Student: The target is the SUKH-4 immunity protein from Streptomyces: MKYSVSADDIINLFGVQGIVFFPREEPGDASDKSPSIHFLHEVGLPHDDVFLSRIDATDPGQDSVLLGETLTRQQRPYPPAAEKWLVLGYFLDSILALDPANGQVYAFPEGTNRHLLMHRNVESLVHALCALQNFQLARESVEDKDAFAEEMRSKIERFDDNPFADPISEWNIIYEEIIEGTW

The starting minibinder is: MSEDLERRAKFFKKRLAEAKTDRMRLLIGQRFFKVLSEEEIREVIRANPEIAEKYPVIRAHLKKIGEL

Computed backbone of the complex, before any changes:
Amino acid sequence: MKYSVSADDIINLFGVQGIVFFPREEPGDASDKSPSIHFLHEVGLPHDDVFLSRIDATDPGQDSVLLGETLTRQQRPYPPAAEKWLVLGYFLDSILALDPANGQVYAFPEGTNRHLLMHRNVESLVHALCALQNFQLARESVEDKDAFAEEMRSKIERFDDNPFADPISEWNIIYEEIIEGTW
Amino acid sequence: MSEDLERRAKFFKKRLAEAKTDRMRLLIGQRFFKVLSEEEIREVIRANPEIAEKYPVIRAHLKKIGEL
């Protein structure tokens, strides 16, 4: 299986402490039901100030956390169908959750009862986070910073048209702050 | 203060006012101050004293980084 982003790519962009792995519970388990679950097992997730994976720094092999339990603990509503979705972490102030049945990644922004489809799968999420990190690391070296930001957004959008589709998406907020010079 | 910094500070204030939680306000502040020099931070805060008055999490962060 070949993905657009490898574990090595994440390590190169975020450092060895900036990747979280999700090993299979049983070796040889053939129950990878979606490309997103397979991606988590084969590649993993980045972890930094922008995307805090659900893992505390002291426990990188943390067990799965269910969205229903998480939002109930925060006294927040959620659709009943999302009760058993898997929490991937916090993208700024949004909880990101994976629907394991289809591999889609939803965002649950704090301060509102709305949620949105943000990424078609986990590969798209990680590809976008890598694009943002690449932008952040290289922006001081480019002449036209606005054009560079537009290139980053285009890279994300060509891979997946969901990240910027809903106005409340953290991706629209990040991009606006970049363009306005406050990110 | 330059016209560019003034424009960025105006947008920053808009974002702080739109935010629904103090956690989000802190994140917004941390991002903005990270892309400014120490002198630019001081210029923004001098020109906009209401920021530290209205937003305790921003005031606390400014104190933590030695700018207030």

Tutor: Every structure and binding effect here is a prediction, drawn from computer-built interfaces rather than measurement.

Student: What does F11A/V35I do to the binder?

Tutor: The modelled interaction gets stronger. On the binder's first helix, Phe11 lies across the target's Glu176, Glu177, Glu180 and Thr182, whereas Ala11 touches only Glu180. The binder's Arg15 gains salt bridges to Glu176 and Glu180, perhaps because the ring is gone, though its Arg7 and Thr21 lose contacts. On the second helix, Ile35 keeps valine's contact with the target's Trp183 and adds Thr182. Both replacements enter the working design.

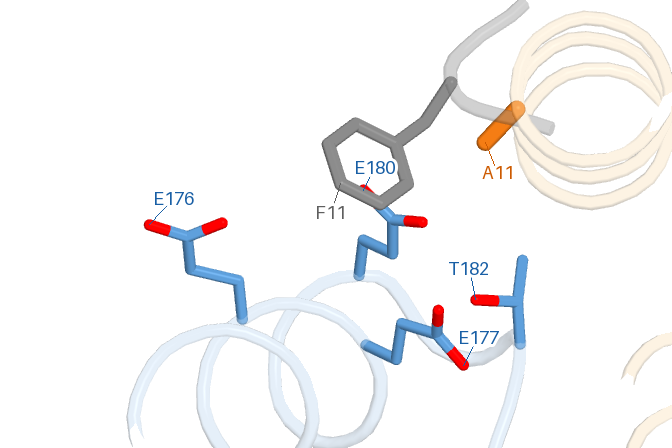
F11A beside the target's Glu176, Glu177, Glu180 and Thr182, with the old side chain gray, the new one orange and target residues blue. Dashes in these pictures mark polar contacts in a single prediction; only those that persist from model to model count as bonds in the text.

Student: And R8H/R23L/R31Y?

Tutor: The modelled interaction gets much weaker, with no reliable placement of the binder. In the working design, Arg8 and Arg23 hydrogen-bond to the target's backbone at Gly181 and Leu92, and Arg31 pairs with its Glu177. Losing so much positive charge against an acidic surface may be responsible. The mutant is dropped.

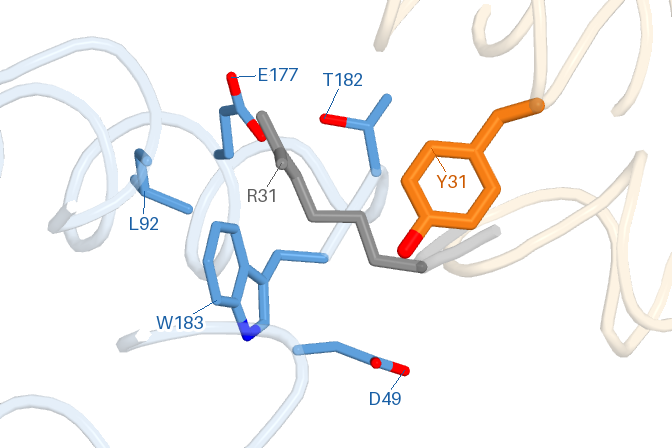
R31Y, overlaid on the earlier pose, near the target's Asp49, Glu177 and Trp183.

Student: What about R7E/R8S/F12Q, all on the first helix?

Tutor: Predicted binding is far weaker, and the pose uncertain. The binder's Arg7 and Arg8 donate hydrogen bonds to the target's backbone at Glu180 and Gly181. Glutamate cannot donate and may repel Glu180, while serine is probably too short. The binder's Phe12 only grazes the target's Thr182. None is kept.

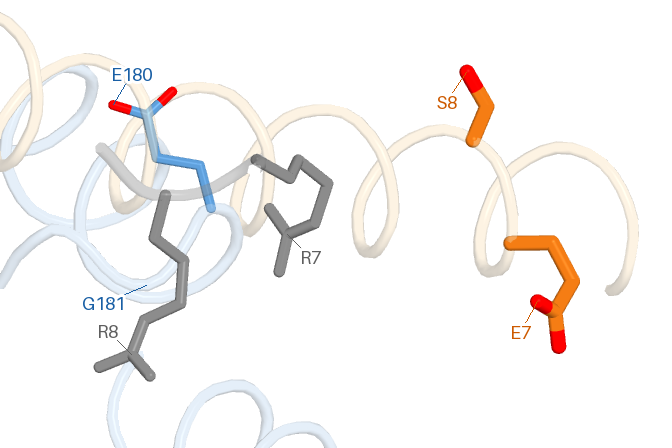
R8S and R7E, overlaid on the earlier pose, by the target's Glu180 and Gly181.

Student: How does R23L/R31N/I35Y fare?

Tutor: It greatly weakens the modelled interaction, leaving no dependable complex. Leu23 cannot make arginine's hydrogen bond to the target's Leu92, Asn31 has less reach toward its Glu177 and Trp183, and Tyr35 may crowd its Thr182 and Trp183. Any of these could contribute, and the working design stands.

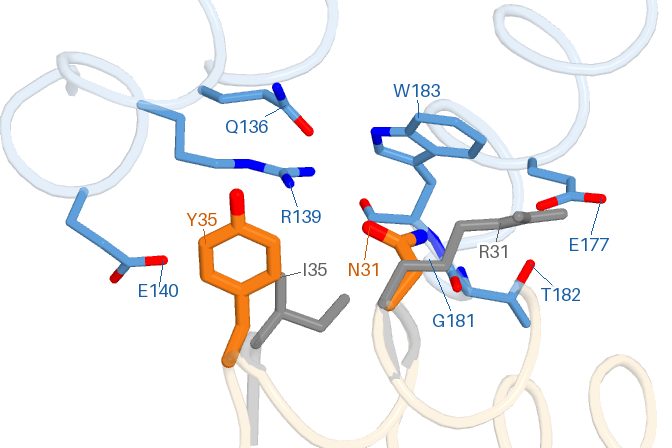
R31N and I35Y, overlaid on the earlier pose, near the target's Glu177, Thr182 and Trp183.

Student: What happens with M24D/I28K/E67M?

Tutor: The modelled interaction strengthens. On the second helix, Ile28 has no steady partner, but Lys28 forms a salt bridge with the target's Glu177. The binder's Thr21 also recovers a hydrogen bond to the target's Asp93. These gains plausibly outweigh swapping Met24 for a like charge beside Asp93. Position 67, in a binder loop, makes no lasting contact either way. All three carry forward.

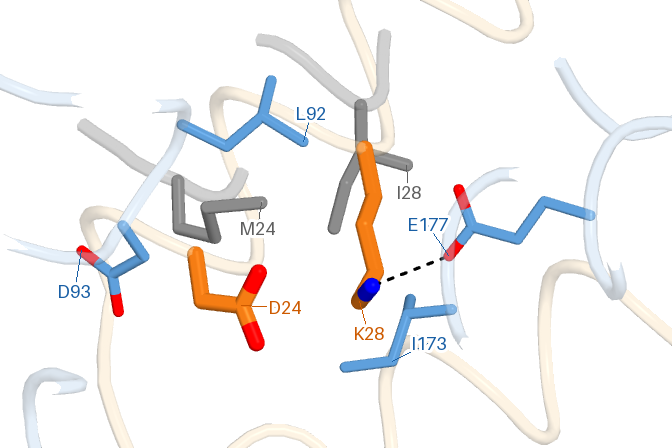
M24D and I28K with the target's Leu92, Asp93, Ile173 and Glu177.

Student: And R8I/T21R?

Tutor: Predicted binding drops sharply, and the binder has no trustworthy position. Ile8 cannot supply arginine's hydrogen bond to the target's Gly181. In the binder's loop, Thr21 bonds to the target's Asp93 and touches Glu110; arginine suits their charge but may be too large. Neither stays.

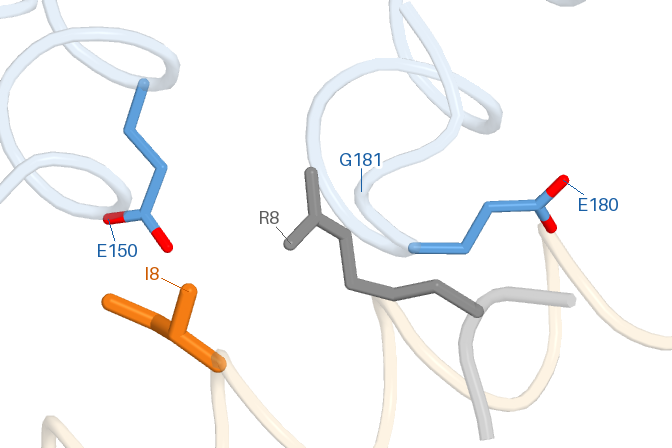
R8I, overlaid on the earlier pose, near the target's Glu180 and Gly181.

Student: What comes of K20R/R23I/K28E?

Tutor: A far weaker modelled interaction, without a credible pose. K20R preserves the charge beside the target's Gly111. However, Ile23 cannot reproduce arginine's bonds to the target's Leu92 and Asp93, and Glu28 would face its Glu177 with a like charge. Those seem the likelier causes, and the mutant is set aside.

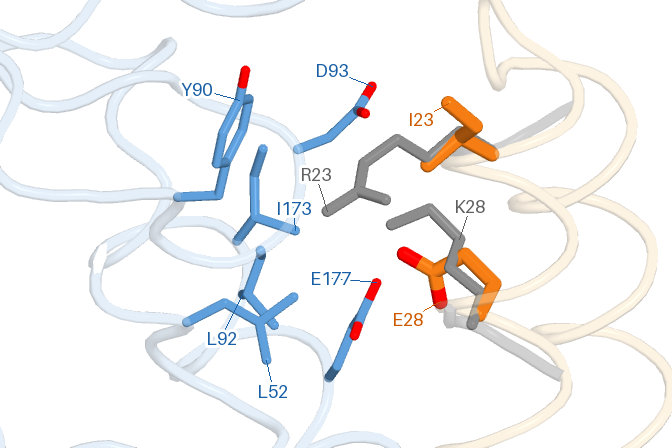
R23I and K28E, overlaid on the earlier pose, near the target's Leu92, Asp93 and Glu177.

Student: How about F12Y/R31S?

Tutor: The modelled interaction becomes much weaker, and the arrangement is unclear. The binder's Phe12 just brushes the target's Thr182, and tyrosine adds only a hydroxyl. I suspect Ser31 more, since it lacks the long chain that Arg31 rests against the target's Trp183. Both are discarded.

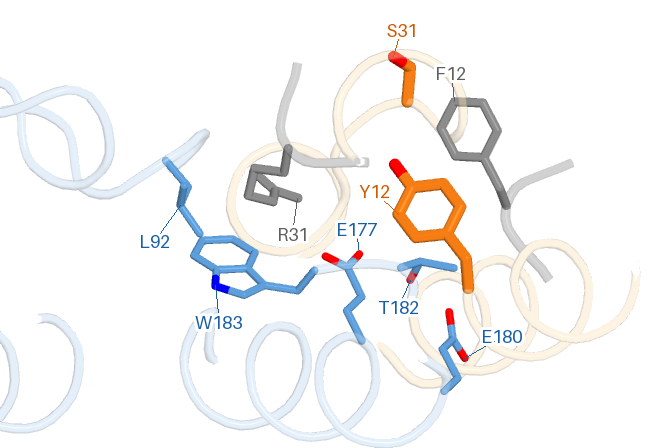
R31S and F12Y, overlaid on the earlier pose, near the target's Thr182 and Trp183.

Student: What does A11G/K28F give?

Tutor: Much weaker predicted binding, with no convincing pose. Gly11 removes the methyl group touching the target's Glu180 and may loosen the binder's helix. Phe28 cannot form lysine's salt bridge with the target's Glu177. The working design is unchanged.

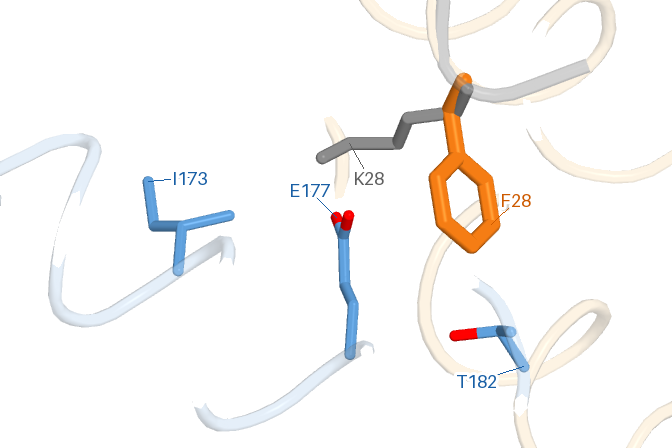
K28F near the target's Ile173, Glu177 and Thr182.

Student: And R8K/R15K/K34A?

Tutor: The modelled interaction is far weaker. The binder's Lys8 still touches the target's Gly181 but loses the hydrogen bond. Lys15 pairs with the target's Glu176 alone, where arginine also engages Glu177 and Glu180. Ala34 gives up a salt bridge to its Asp49, and the binder's Ala11 and Asp24 lose contacts too. Arginine's broad tip may matter beyond its charge, though K34A clouds that inference. Nothing carries over.

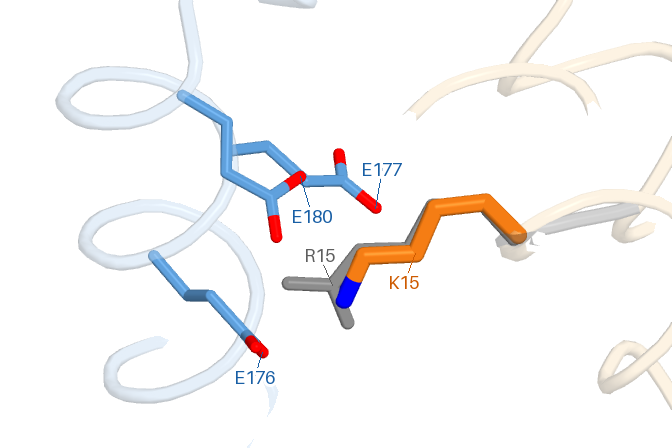
R15K with the target's Glu176, Glu177 and Glu180.

Student: What is the effect of D24A/E38D?

Tutor: This mutant strengthens the modelled interaction. The binder's Asp24 sits against the target's similarly charged Asp93, whereas Ala24 nestles against its Leu92. The binder's Lys20 gains a backbone hydrogen bond to Asp93 and contact with Glu110, although Arg23 loses its salt bridge to Asp93. Position 38, on the third helix, has no steady contact before or after, so relief of repulsion is the likelier explanation. Both join the working design.

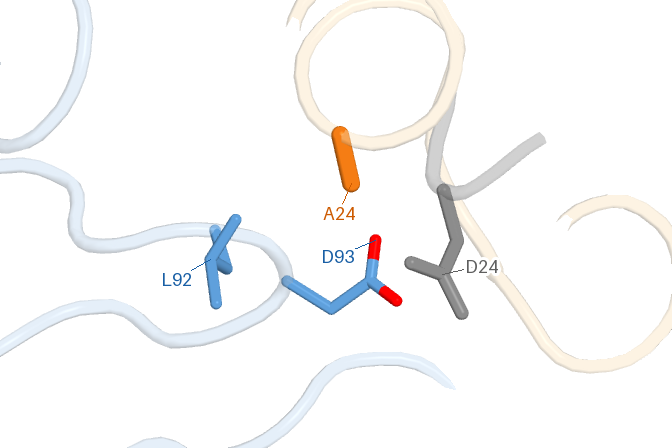
D24A beside the target's Leu92 and Asp93.

Student: What about A11I/K20L?

Tutor: Predicted binding weakens greatly, and the pose cannot be trusted. Branched Ile11 may crowd the target's Glu180, which alanine already touches. Leu20 puts a greasy side chain where lysine meets the target's acidic Asp93 and Glu110. Neither is adopted.

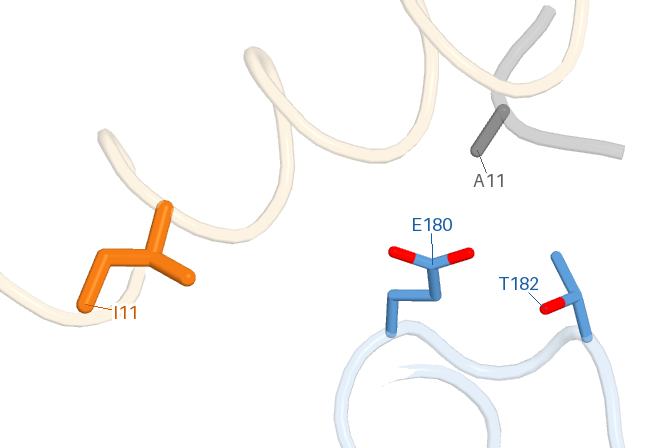
A11I, overlaid on the earlier pose, by the target's Glu180 and Thr182.

Student: And R7F/L27P?

Tutor: The modelled interaction gets much weaker, and the binder sits differently. Phe7 loses arginine's hydrogen bond to the target's Glu180. Leu27 fits among the target's Asp49, Val50, Leu92 and Trp183, but Pro27 holds none of them and probably distorts the second helix. The mutant is abandoned.

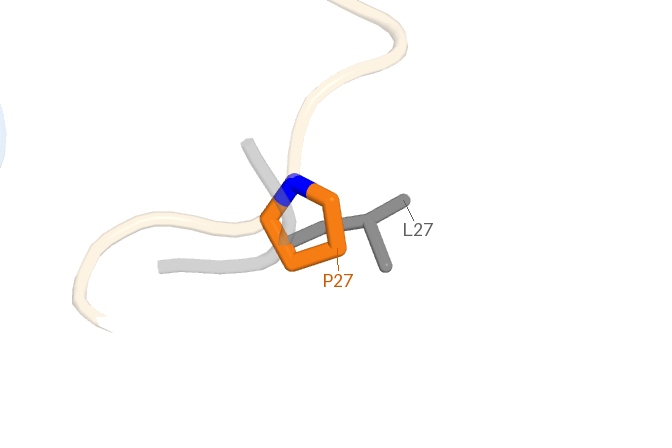
L27P, with the old binder overlaid on the new pose and no target residue near enough to draw.

Student: How does K20H/R31L turn out?

Tutor: The modelled interaction is about the same. The binder's His20 retains the backbone bond to the target's Asp93 and the contact with Glu110, and adds Gly111. Leu31 gives up arginine's bonds to the target's Asp49 and Gln136 but still lies against Trp183, which the binder's Leu27 stops touching. Nonpolar contact may therefore matter more than charge at 31, unless His20 is compensating. The working design stays.

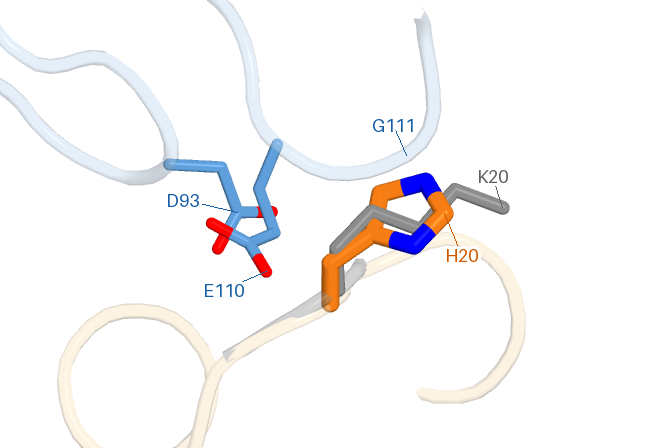
K20H with the target's Asp93, Glu110 and Gly111.

Student: What does A11F/K28I do?

Tutor: Restoring these starting residues weakens the modelled interaction and shifts the pose. Phe11 again covers the target's Glu176, Glu177, Glu180 and Thr182, while Ile28 merely skims Glu177, without lysine's salt bridge. The binder's Arg15 lets go of Glu180, and its Lys20 of the target's Asp93. New salt bridges from the binder's Arg7 and Arg31 apparently fall short of compensating, so Ala11 and Lys28 remain.

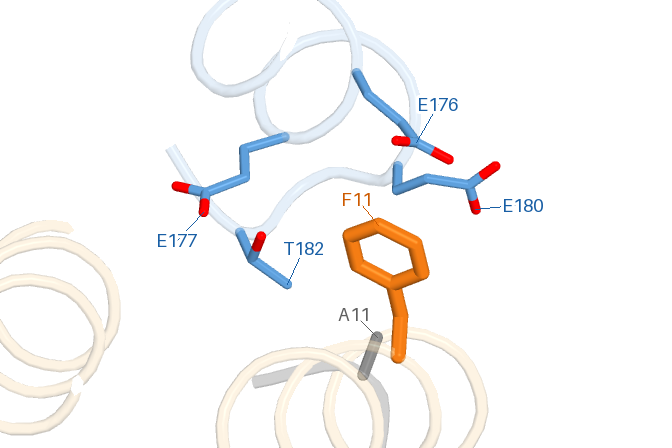
A11F against the target's Glu176, Glu177, Glu180 and Thr182.

Student: And K20H/A24P?

Tutor: Predicted binding is much weaker, with no settled pose. The binder's His20 was tolerated alongside R31L, which points to Pro24. Alanine there touches the target's Leu92, and proline may disturb the helix and the neighboring loop that meets its Asp93. The pair is dropped.

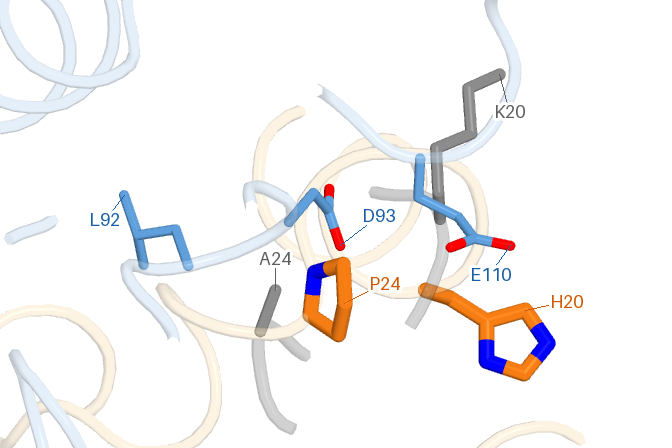
K20H and A24P, overlaid on the earlier pose, near the target's Leu92, Asp93 and Glu110.

Student: What happens with R8L/R31A?

Tutor: The modelled interaction weakens sharply, and the binder's placement is doubtful. Leu8 cannot hydrogen-bond to the target's Gly181. Ala31 forfeits the bonds to its Asp49 and Gln136 and, unlike leucine, is probably too small to cover Trp183. Both arginines stay.

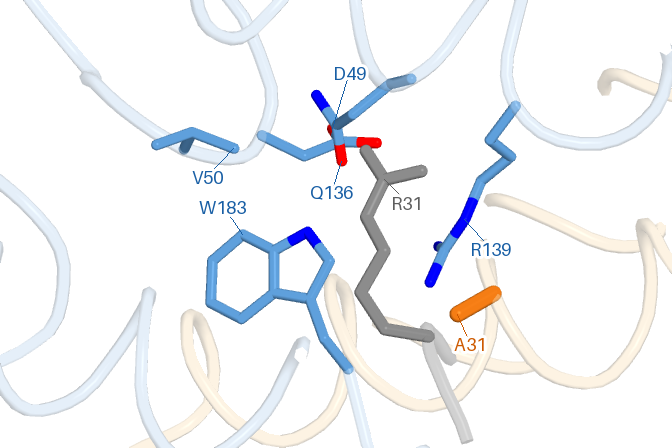
R31A, overlaid on the earlier pose, near the target's Asp49, Gln136 and Trp183.

Student: And F12Y/L27D?

Tutor: The modelled interaction gets weaker. Tyr12 touches the target's Thr182 less than phenylalanine does. Asp27 loses leucine's contacts with the target's Val50 and Trp183 and only grazes Asp49 and Leu92, as might be expected of a charge in a largely nonpolar patch. The binder's Lys20 also loses its contacts, while its Arg31 gains a bond to Asp49's backbone. Neither replacement is kept.

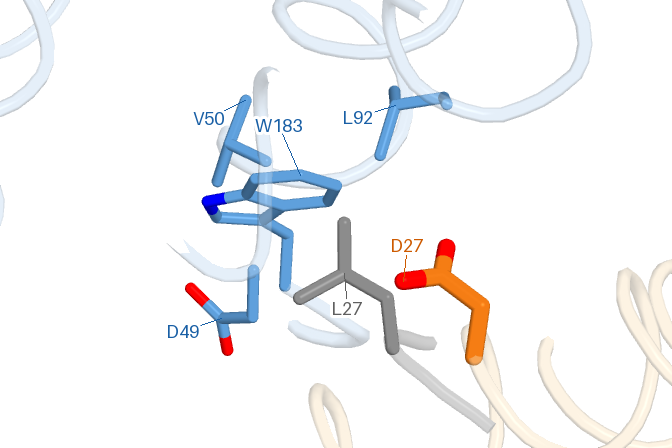
L27D among the target's Asp49, Val50, Leu92 and Trp183.

Student: Which design is best overall?

Tutor: The working design, carrying F11A/M24A/I28K/V35I/E38D/E67M. Its modelled interaction is far stronger than at the start, and its interface is predicted with confidence.

Its sequence is: MSEDLERRAKAFKKRLAEAKTDRARLLKGQRFFKILSDEEIREVIRANPEIAEKYPVIRAHLKKIGML

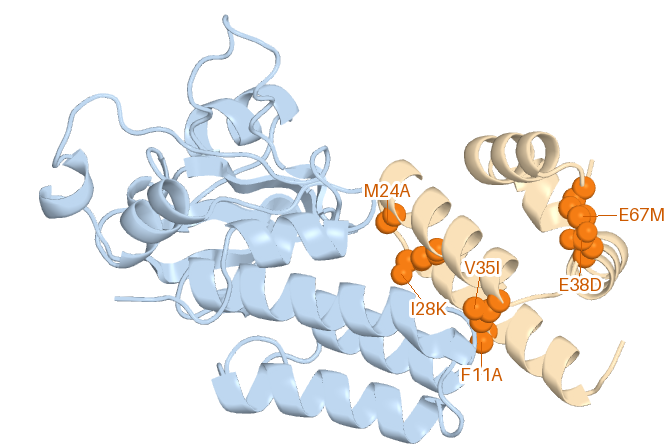
The final complex, with the target pale blue, the binder pale orange and side chains that differ from the start as orange spheres.

Student: What does this target want from a binder?

Tutor: Every mutant combines replacements, so individual preferences are inferred. The predictions favor positive charge facing the target's Glu176, Glu177 and Glu180, supplied by the binder's Arg15 and Lys28, with a small alanine at 11. They favor arginines at 7, 8 and 23, bonding to the target's backbone at Glu180, Gly181 and Leu92.

Around the target's Val50, Leu92, Thr182 and Trp183, they favor nonpolar contact from the binder's Phe12, Ala24, Leu27, Phe32 and Ile35, with arginine or possibly leucine at 31. Facing its Asp93 and Glu110, they favor the binder's Thr21 and lysine or histidine at 20.

They disfavor acidic residues at binder positions 7, 24, 27 and 28, proline in the second helix, glycine or bulk at 11, small residues at 31, and giving up arginine at 8, 15 or 23.